Designing a nanobody against a VOC domain-containing protein

The surface this nanobody covers on its target, a VOC domain-containing protein, is mostly beta strand, bordered by loops and a short stretch of helix. Every structure and outcome here is a computed prediction, with no experimental confirmation.

The target sequence: MKSLNNLECVTLFVDDLARARAFYESVFDARPIYSDAVCSVIGLGGVMVNLLQETEALQLVQPVVPAASSAGPRMLMTIRVGDVDDACERLRQNGVDLVNGPIDRPWGRRTAAFSDPSGHMWEIAQEIPS

The starting nanobody: QVQLVESGGGSVQPGESLRLSCQASGRNFDTFDFAWYRQAPGKQRELVARIDPLDVTEYGDSAWGRFTISRDNTRNTVYLQMTSLNVEDTAVYYCNGGEYRFFPSHKRGNYWGRGTQVTVSS

The two are predicted to dock like this:
């Protein structure tokens, strides 16, 4: 291996693992491939998403102190969907309030964004046909 | 107790194909990484192929384009399909497996089979 080009896992620090687990199972319709007292792992395509209780995050990032969930987002993760409007309706049915959208963007996509209970931001996006 | 048992090795002529199997037993393997390594006489053990719990694969330089790793979680079996074999592929092939690391709650096991000989000769 000569390049840093294989994104294997994204670890999301969560302030309440039980709440995060319920959100991801319901909203993403994703059953964990692994779960214990401090983490739950789901697969999204070929990437693992590890929901990690934030009290365990120090072991990963010391000497840096993780930011609190109230600090605001520094990442946006995008999921490609076939129909953003349909996806938004399903989000509403699961009790998820949109942060923005659905809206047609000048770069040729229709997008909407939402947050998980720990402050991690997600975007759903579809290509707008020419 | 985790056990990995390889099979399917043997002697073949250059250009032929073989399929190796690795049967895993002793626990649930849904969260395991599996790999095939090989070791030729006088050489270091080298990675041939790896597969993670989401079926994402990685190949060593010598295997790329010719070998395919796959897994069947219902049979707890990992496969290595080898095609276009040449004499440099002669080695003992080892199955390797361990829990994919999910920090911090995981104790990573690292398990090896006893190996299966593959010999490519005229």
């Amino acid at each position: 291996m000569k390049s840093l080009n294989n994104l294997e896992c994204v670890t999301l620090f969560v302030d309440d693992l039980a709440r995060a687990r319920a959100f991801y199972e319901s909203v993403f319709d994703a059953r964990p491939i692994y779960s214990d007292a401090v983490c739950s792992v789901i697969g999204l395509g070929g990437v693992m998403v590890n929901l990690l209780q934030e009290t365990e995050a120090l072991q990963l990032v010391q000497p840096v102190v993780p930011a609190a969930s109230s600090a605001g987002p520094r990442m946006l993760m995008t999921i490609r969907v076939g129909d953003v409007d349909d996806a938004c309706e399903r989000l509403r049915q699961n009790g998820v309030d949109l942060v923005n959208g659905p809206i047609d963007r000048p770069w040729g996509r229709r997008t909407a964004a939402f947050s998980d209970p720990s402050g991690h931001m997600w975007e759903i996006a579809q290509e707008i046909p020419s | 107790q985790v056990q990995l048992v390889e099979s399917g090795g043997g002697s073949v002529q250059p250009g032929e194909s073989l399929r190796l199997s690795c049967q895993a037993s002793g626990r649930n393997f849904d969260t395991f990484d599996f790999a095939w390594y090989r070791q030729a006489p006088g050489k270091q053990r080298e990675l041939v192929a790896r597969i993670d719990p989401l079926d994402v694969t990685e190949y060593g330089d010598s295997a790329w384009g010719r070998f395919t790793i796959s897994r069947d979680n219902t049979r707890n079996t990992v496969y290595l399909q080898m095609t276009s074999l040449n004499v440099e592929d002669t080695a003992v092939y080892y199955c390797n497996g361990g829990e994919y690391r999910f920090f911090p709650s995981h104790k990573r096991g690292n398990y090896w089979g006893r190996g299966t000989q593959v010999t490519v000769s005229s």

Numbering is sequential along each chain, without an antibody scheme.

Do L54V and F103V together raise predicted binding? They don't; they lower it. In the starting design, L54 in CDR2 rests against target G43, G46, V47 and M48, while F103 in CDR3 meets target Q59 and L60. The variant cannot be placed reliably, and neither replacement can be blamed alone.

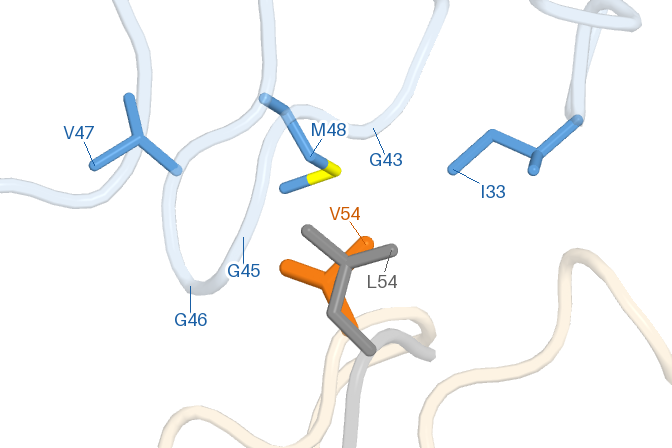
L54V is shown with the old side chain gray, the new one orange, and target residues including G43, G46, V47 and M48 blue. Each close-up shows one of several predicted models, with close polar atoms joined by dashes; the discussion ignores those that don't recur across predictions.

How would you characterise the outcome of L54K with Y100F? Predicted binding is impaired, and no dependable pose emerges. Lysine brings charge to a largely nonpolar patch, and phenylalanine lacks the hydroxyl with which Y100 in CDR3 presumably makes its hydrogen bond to target E8. Either could hurt, and the starting design stays.

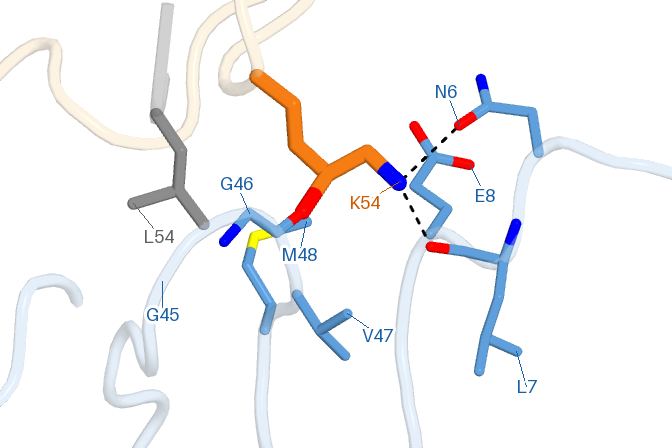
L54K is shown with target N6, E8, G46, V47 and M48.

Is modelled binding lower or higher after F103S and S105L in CDR3? Higher. Position 103 trades its contacts with target Q59 and L60 for a hydrogen bond to target D36. Position 105, which only grazed target Y34, now lies against target A37 and V38.

Elsewhere, binder E58 gains a salt bridge to target K2, the backbone of binder F102 hydrogen-bonds to target N50, and binder P53 leaves target M48. The credit cannot be divided, and both replacements enter the best design so far.

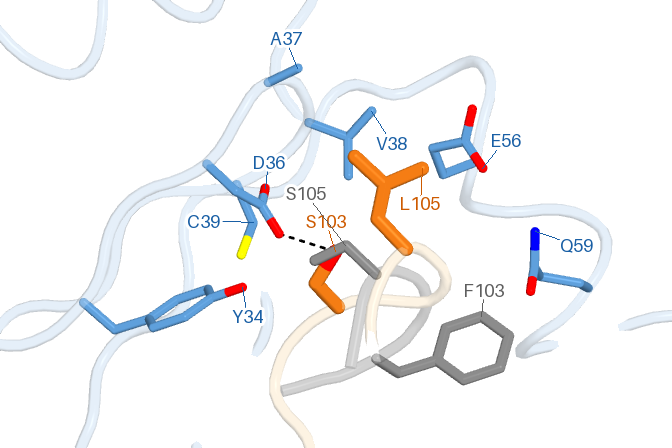
F103S and S105L are shown with target Y34, D36, A37, V38 and Q59.

What's the verdict on Y59F with F102Y? Indifferent: no real change in predicted binding. Position 59 in CDR2 loses a faint contact with target K2. Tyrosine at 102 in CDR3 keeps target V41, M48 and the backbone bond to N50, but loses Y34. Binder P53 regains target M48 while the E58 salt bridge goes. Neither replacement is kept.

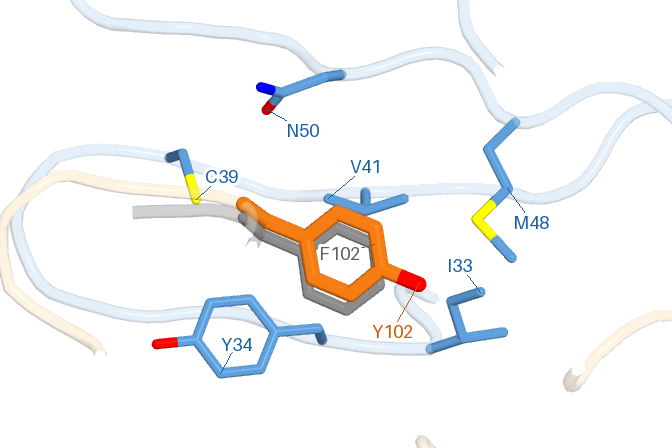
F102Y is shown with target Y34, V41, M48 and N50.

Which way do T31R and P53Y shift affinity? Downward; expected affinity drops sharply. T31 in CDR1 sits against target Y34, and P53 in CDR2 just brushes target I33. Two larger side chains may crowd this strand, though the variant gives no reliable pose to check.

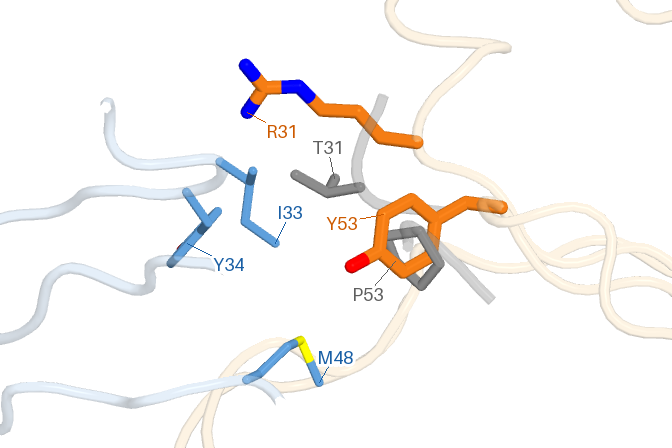
T31R and P53Y are shown with target I33, Y34 and M48.

Does P53I alone raise predicted binding? It doesn't; binding is about flat. Isoleucine turns the light touch on target I33 into packing against I33 and M48, but the binder's E58 salt bridge is lost. Added contact need not bring a net gain, and proline stays.

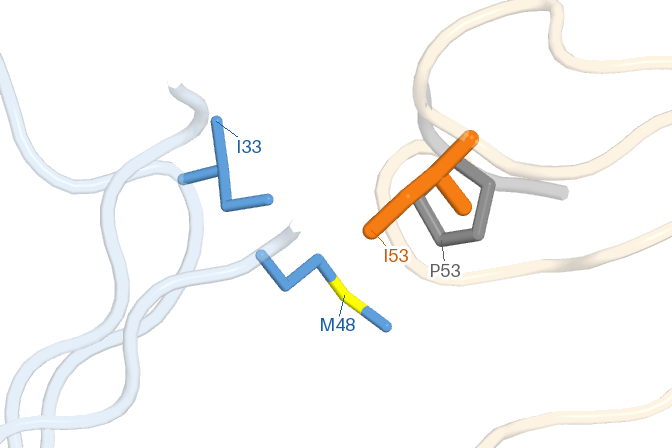
P53I is shown with target I33 and M48.

How would you describe the outcome of L54W? Predicted binding is severely impaired, with no trustworthy pose. Leucine fits against target G43, G46, V47 and M48, where the glycines let it approach the backbone closely. Tryptophan is probably too bulky for that fit.

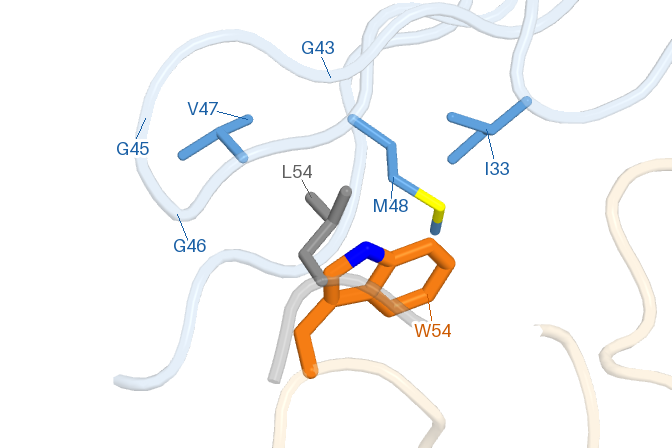
L54W is shown with target G43, G46, V47 and M48.

Is computed binding lower or higher after L105P? Lower. Leucine covers the target loop at A37 and V38, whereas proline meets target L60 instead. Losing that cover, or constraining the CDR3 backbone, may explain the drop, and leucine remains.

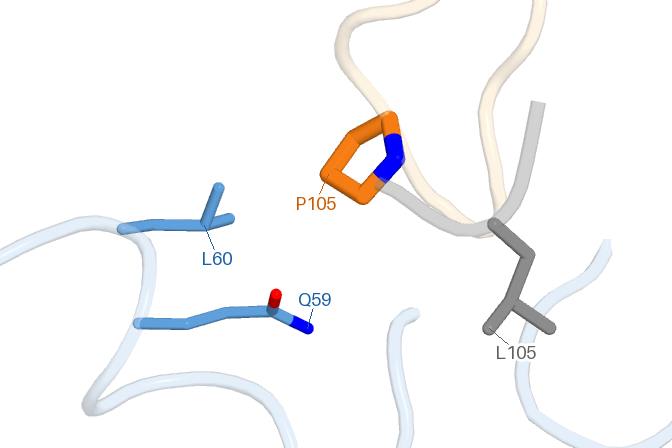
L105P is shown with target Q59 and L60, the old binder laid onto the new pose.

What's the verdict on P104S in CDR3? Favorable: stronger predicted binding. In the best design so far, proline leans on the target helix at E56 and Q59. Serine hydrogen-bonds to E56 through both backbone and side chain, whereas proline has no donor to offer a carboxylate. That seems to outweigh losing the E58 salt bridge and binder Y100's contact with target M48. P104S is carried forward.

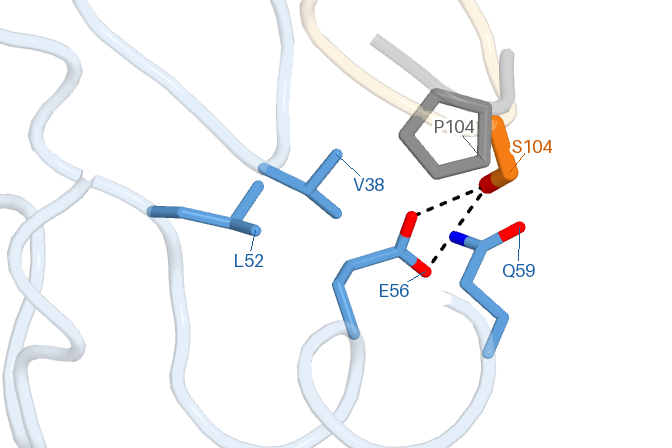
P104S is shown with target V38, L52, E56 and Q59.

In which direction does R50G move affinity? Steeply downward, in the prediction. R50 in CDR2 has no consistent target contact, yet the variant has no reliable pose. The contacts don't explain this; perhaps arginine supports the binder's own loops, or glycine loosens the backbone.

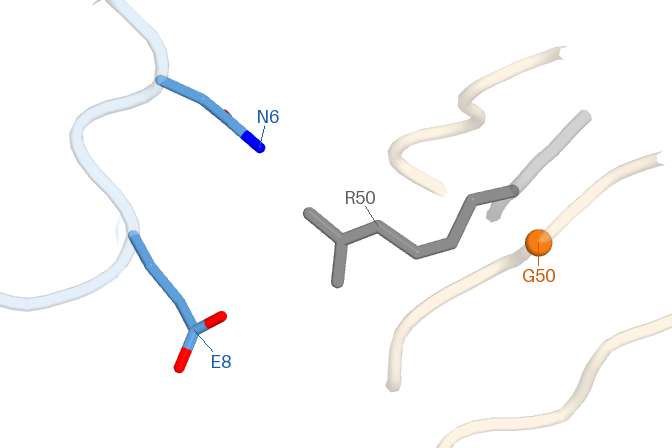
R50G is shown with target N6 and E8.

Does T31I raise modelled binding? It doesn't; binding stays about level. Isoleucine, branched like threonine, keeps the contact with target Y34. Binder H106 gains a hydrogen bond to that tyrosine and binder Y100 regains target M48, without evident benefit, so threonine stays.

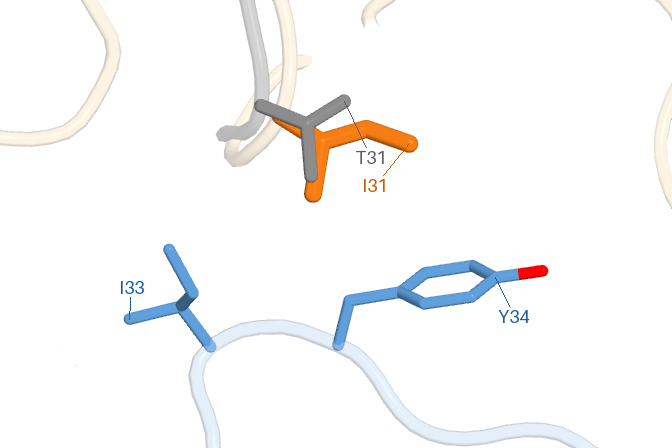
T31I is shown with target I33 and Y34.

How would you characterise T31N with F102L? Predicted binding is impaired, and the pose shifts. Position 31 moves from target Y34 to I33. Leucine at 102 touches target C9 and N50, giving up Y34, V41, M48 and the backbone bond to N50. New packing by binder P53 and Y100 does not compensate, nor does easing the like-charge pairing of binder D33 and target E8. The missing ring is a plausible cause, but is not tested alone.

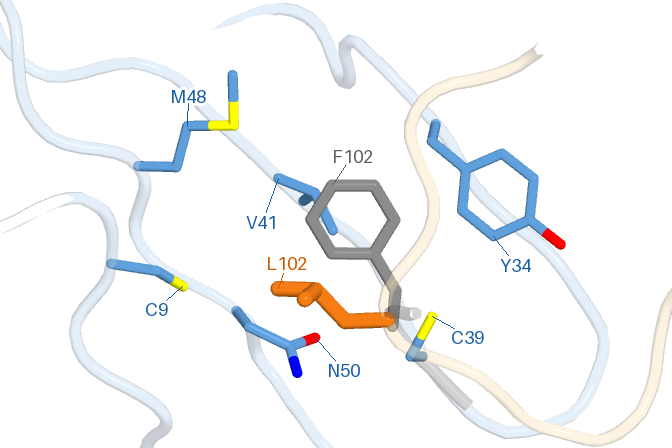
F102L is shown with target C9, Y34, V41, M48 and N50.

Is predicted binding lower or higher after D30S in CDR1? Neither; it is essentially the same. Both side chains merely skim target I33, which suggests a peripheral position. The replacement is not kept.

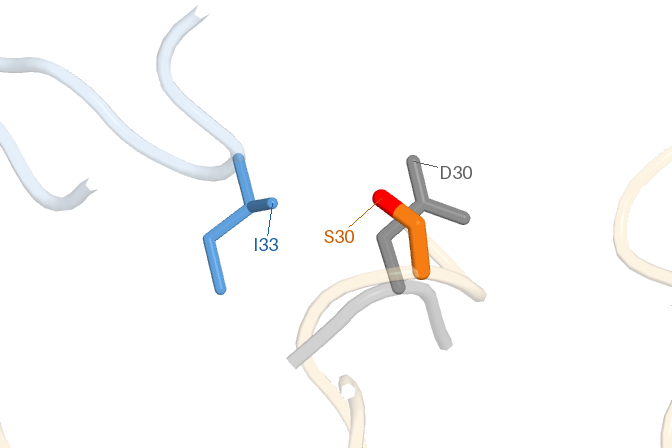
D30S is shown with target I33.

What's the verdict on Y100S? Unfavorable: much weaker predicted binding. In the best design so far, the tyrosine lies against target C9, and with serine the binder cannot be placed with confidence. So small a side chain may leave a gap over this strand.

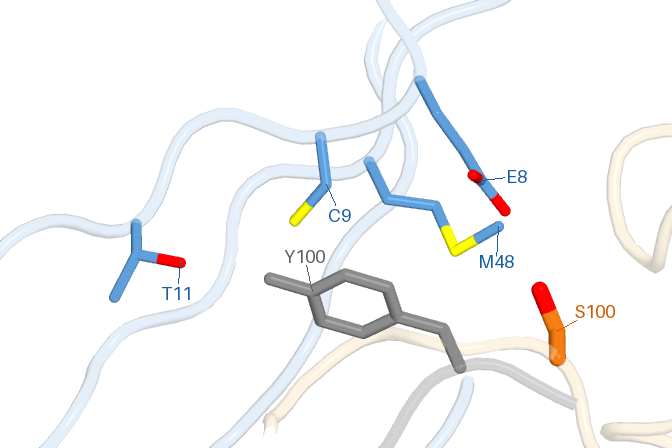
Y100S is shown with target E8, C9, T11 and M48.

Which way does S103V shift affinity? Downward; expected affinity falls a long way. Serine hydrogen-bonds to target D36 and nestles against C39. Valine loses the bond and hardly reaches C39, although binder Y100 recovers target M48. A small hydroxyl apparently suits this acidic neighbour better than a branched hydrocarbon.

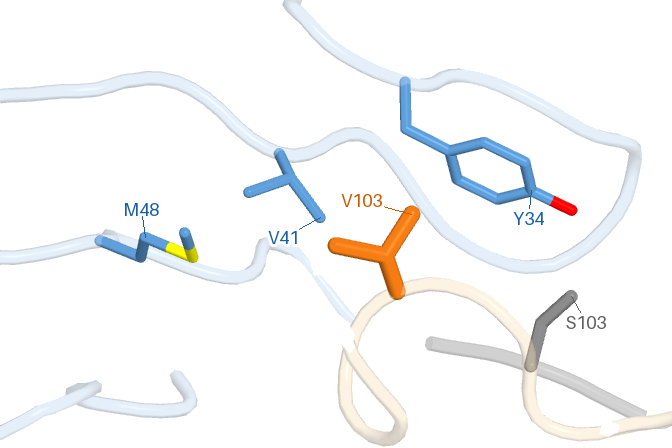
S103V is shown with target Y34, V41 and M48, the old binder laid onto the new pose.

Does Y100H raise predicted binding? It does. Histidine exchanges tyrosine's packing on target C9 for a hydrogen bond to target E8. It probably retains the bulk that serine lacks while placing a donor at a suitable distance from the carboxylate. The replacement is kept.

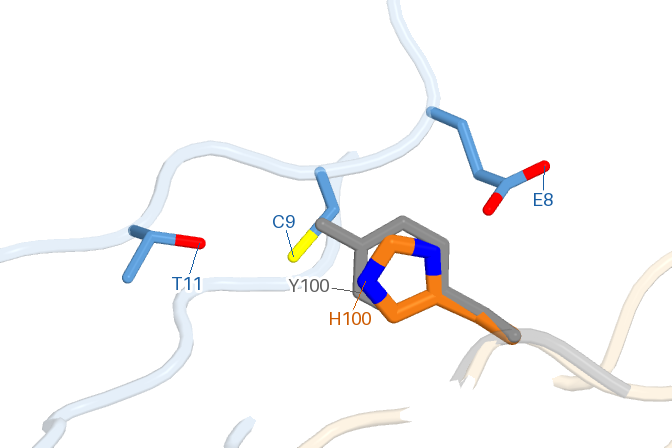
Y100H is shown with target E8, C9 and T11.

The best design overall carries Y100H, F103S, P104S and S105L. Its predicted binding is far better than that of the start, and its modelled interface is moderately confident.

Its sequence: QVQLVESGGGSVQPGESLRLSCQASGRNFDTFDFAWYRQAPGKQRELVARIDPLDVTEYGDSAWGRFTISRDNTRNTVYLQMTSLNVEDTAVYYCNGGEHRFSSLHKRGNYWGRGTQVTVSS

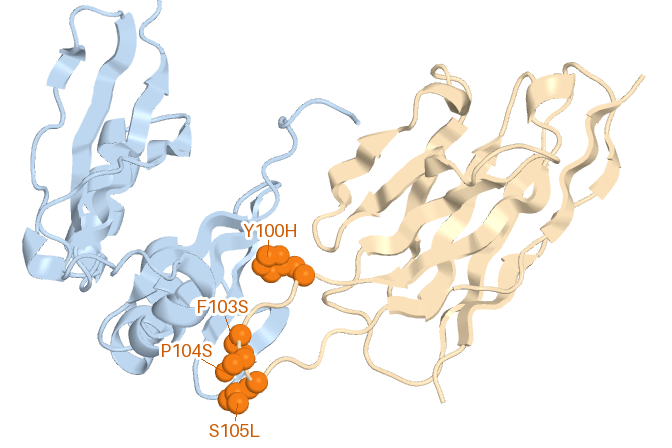
The whole final complex shows the target in pale blue and the binder in pale orange, with side chains that differ from the start as orange spheres.

What, then, does this target want from a binder? The predictions favor a nonpolar core: leucine at binder position 54 against target G43, G46, V47 and M48, and an aromatic ring at 102 over target V41 and M48, with its backbone bonded to N50. Threonine or isoleucine at 31 suits target Y34, and leucine at 105 covers target A37 and V38.

Around that core, they favor hydrogen-bond donors facing the target's acids: histidine at 100 for E8, serine at 103 for D36, and serine at 104 for E56. They argue against great bulk at 54, a tiny side chain at 100, valine at 103, proline at 105, and large residues at 31 and 53 together. They also disfavor glycine in place of binder R50, a reminder that a residue can matter without steadily touching the target.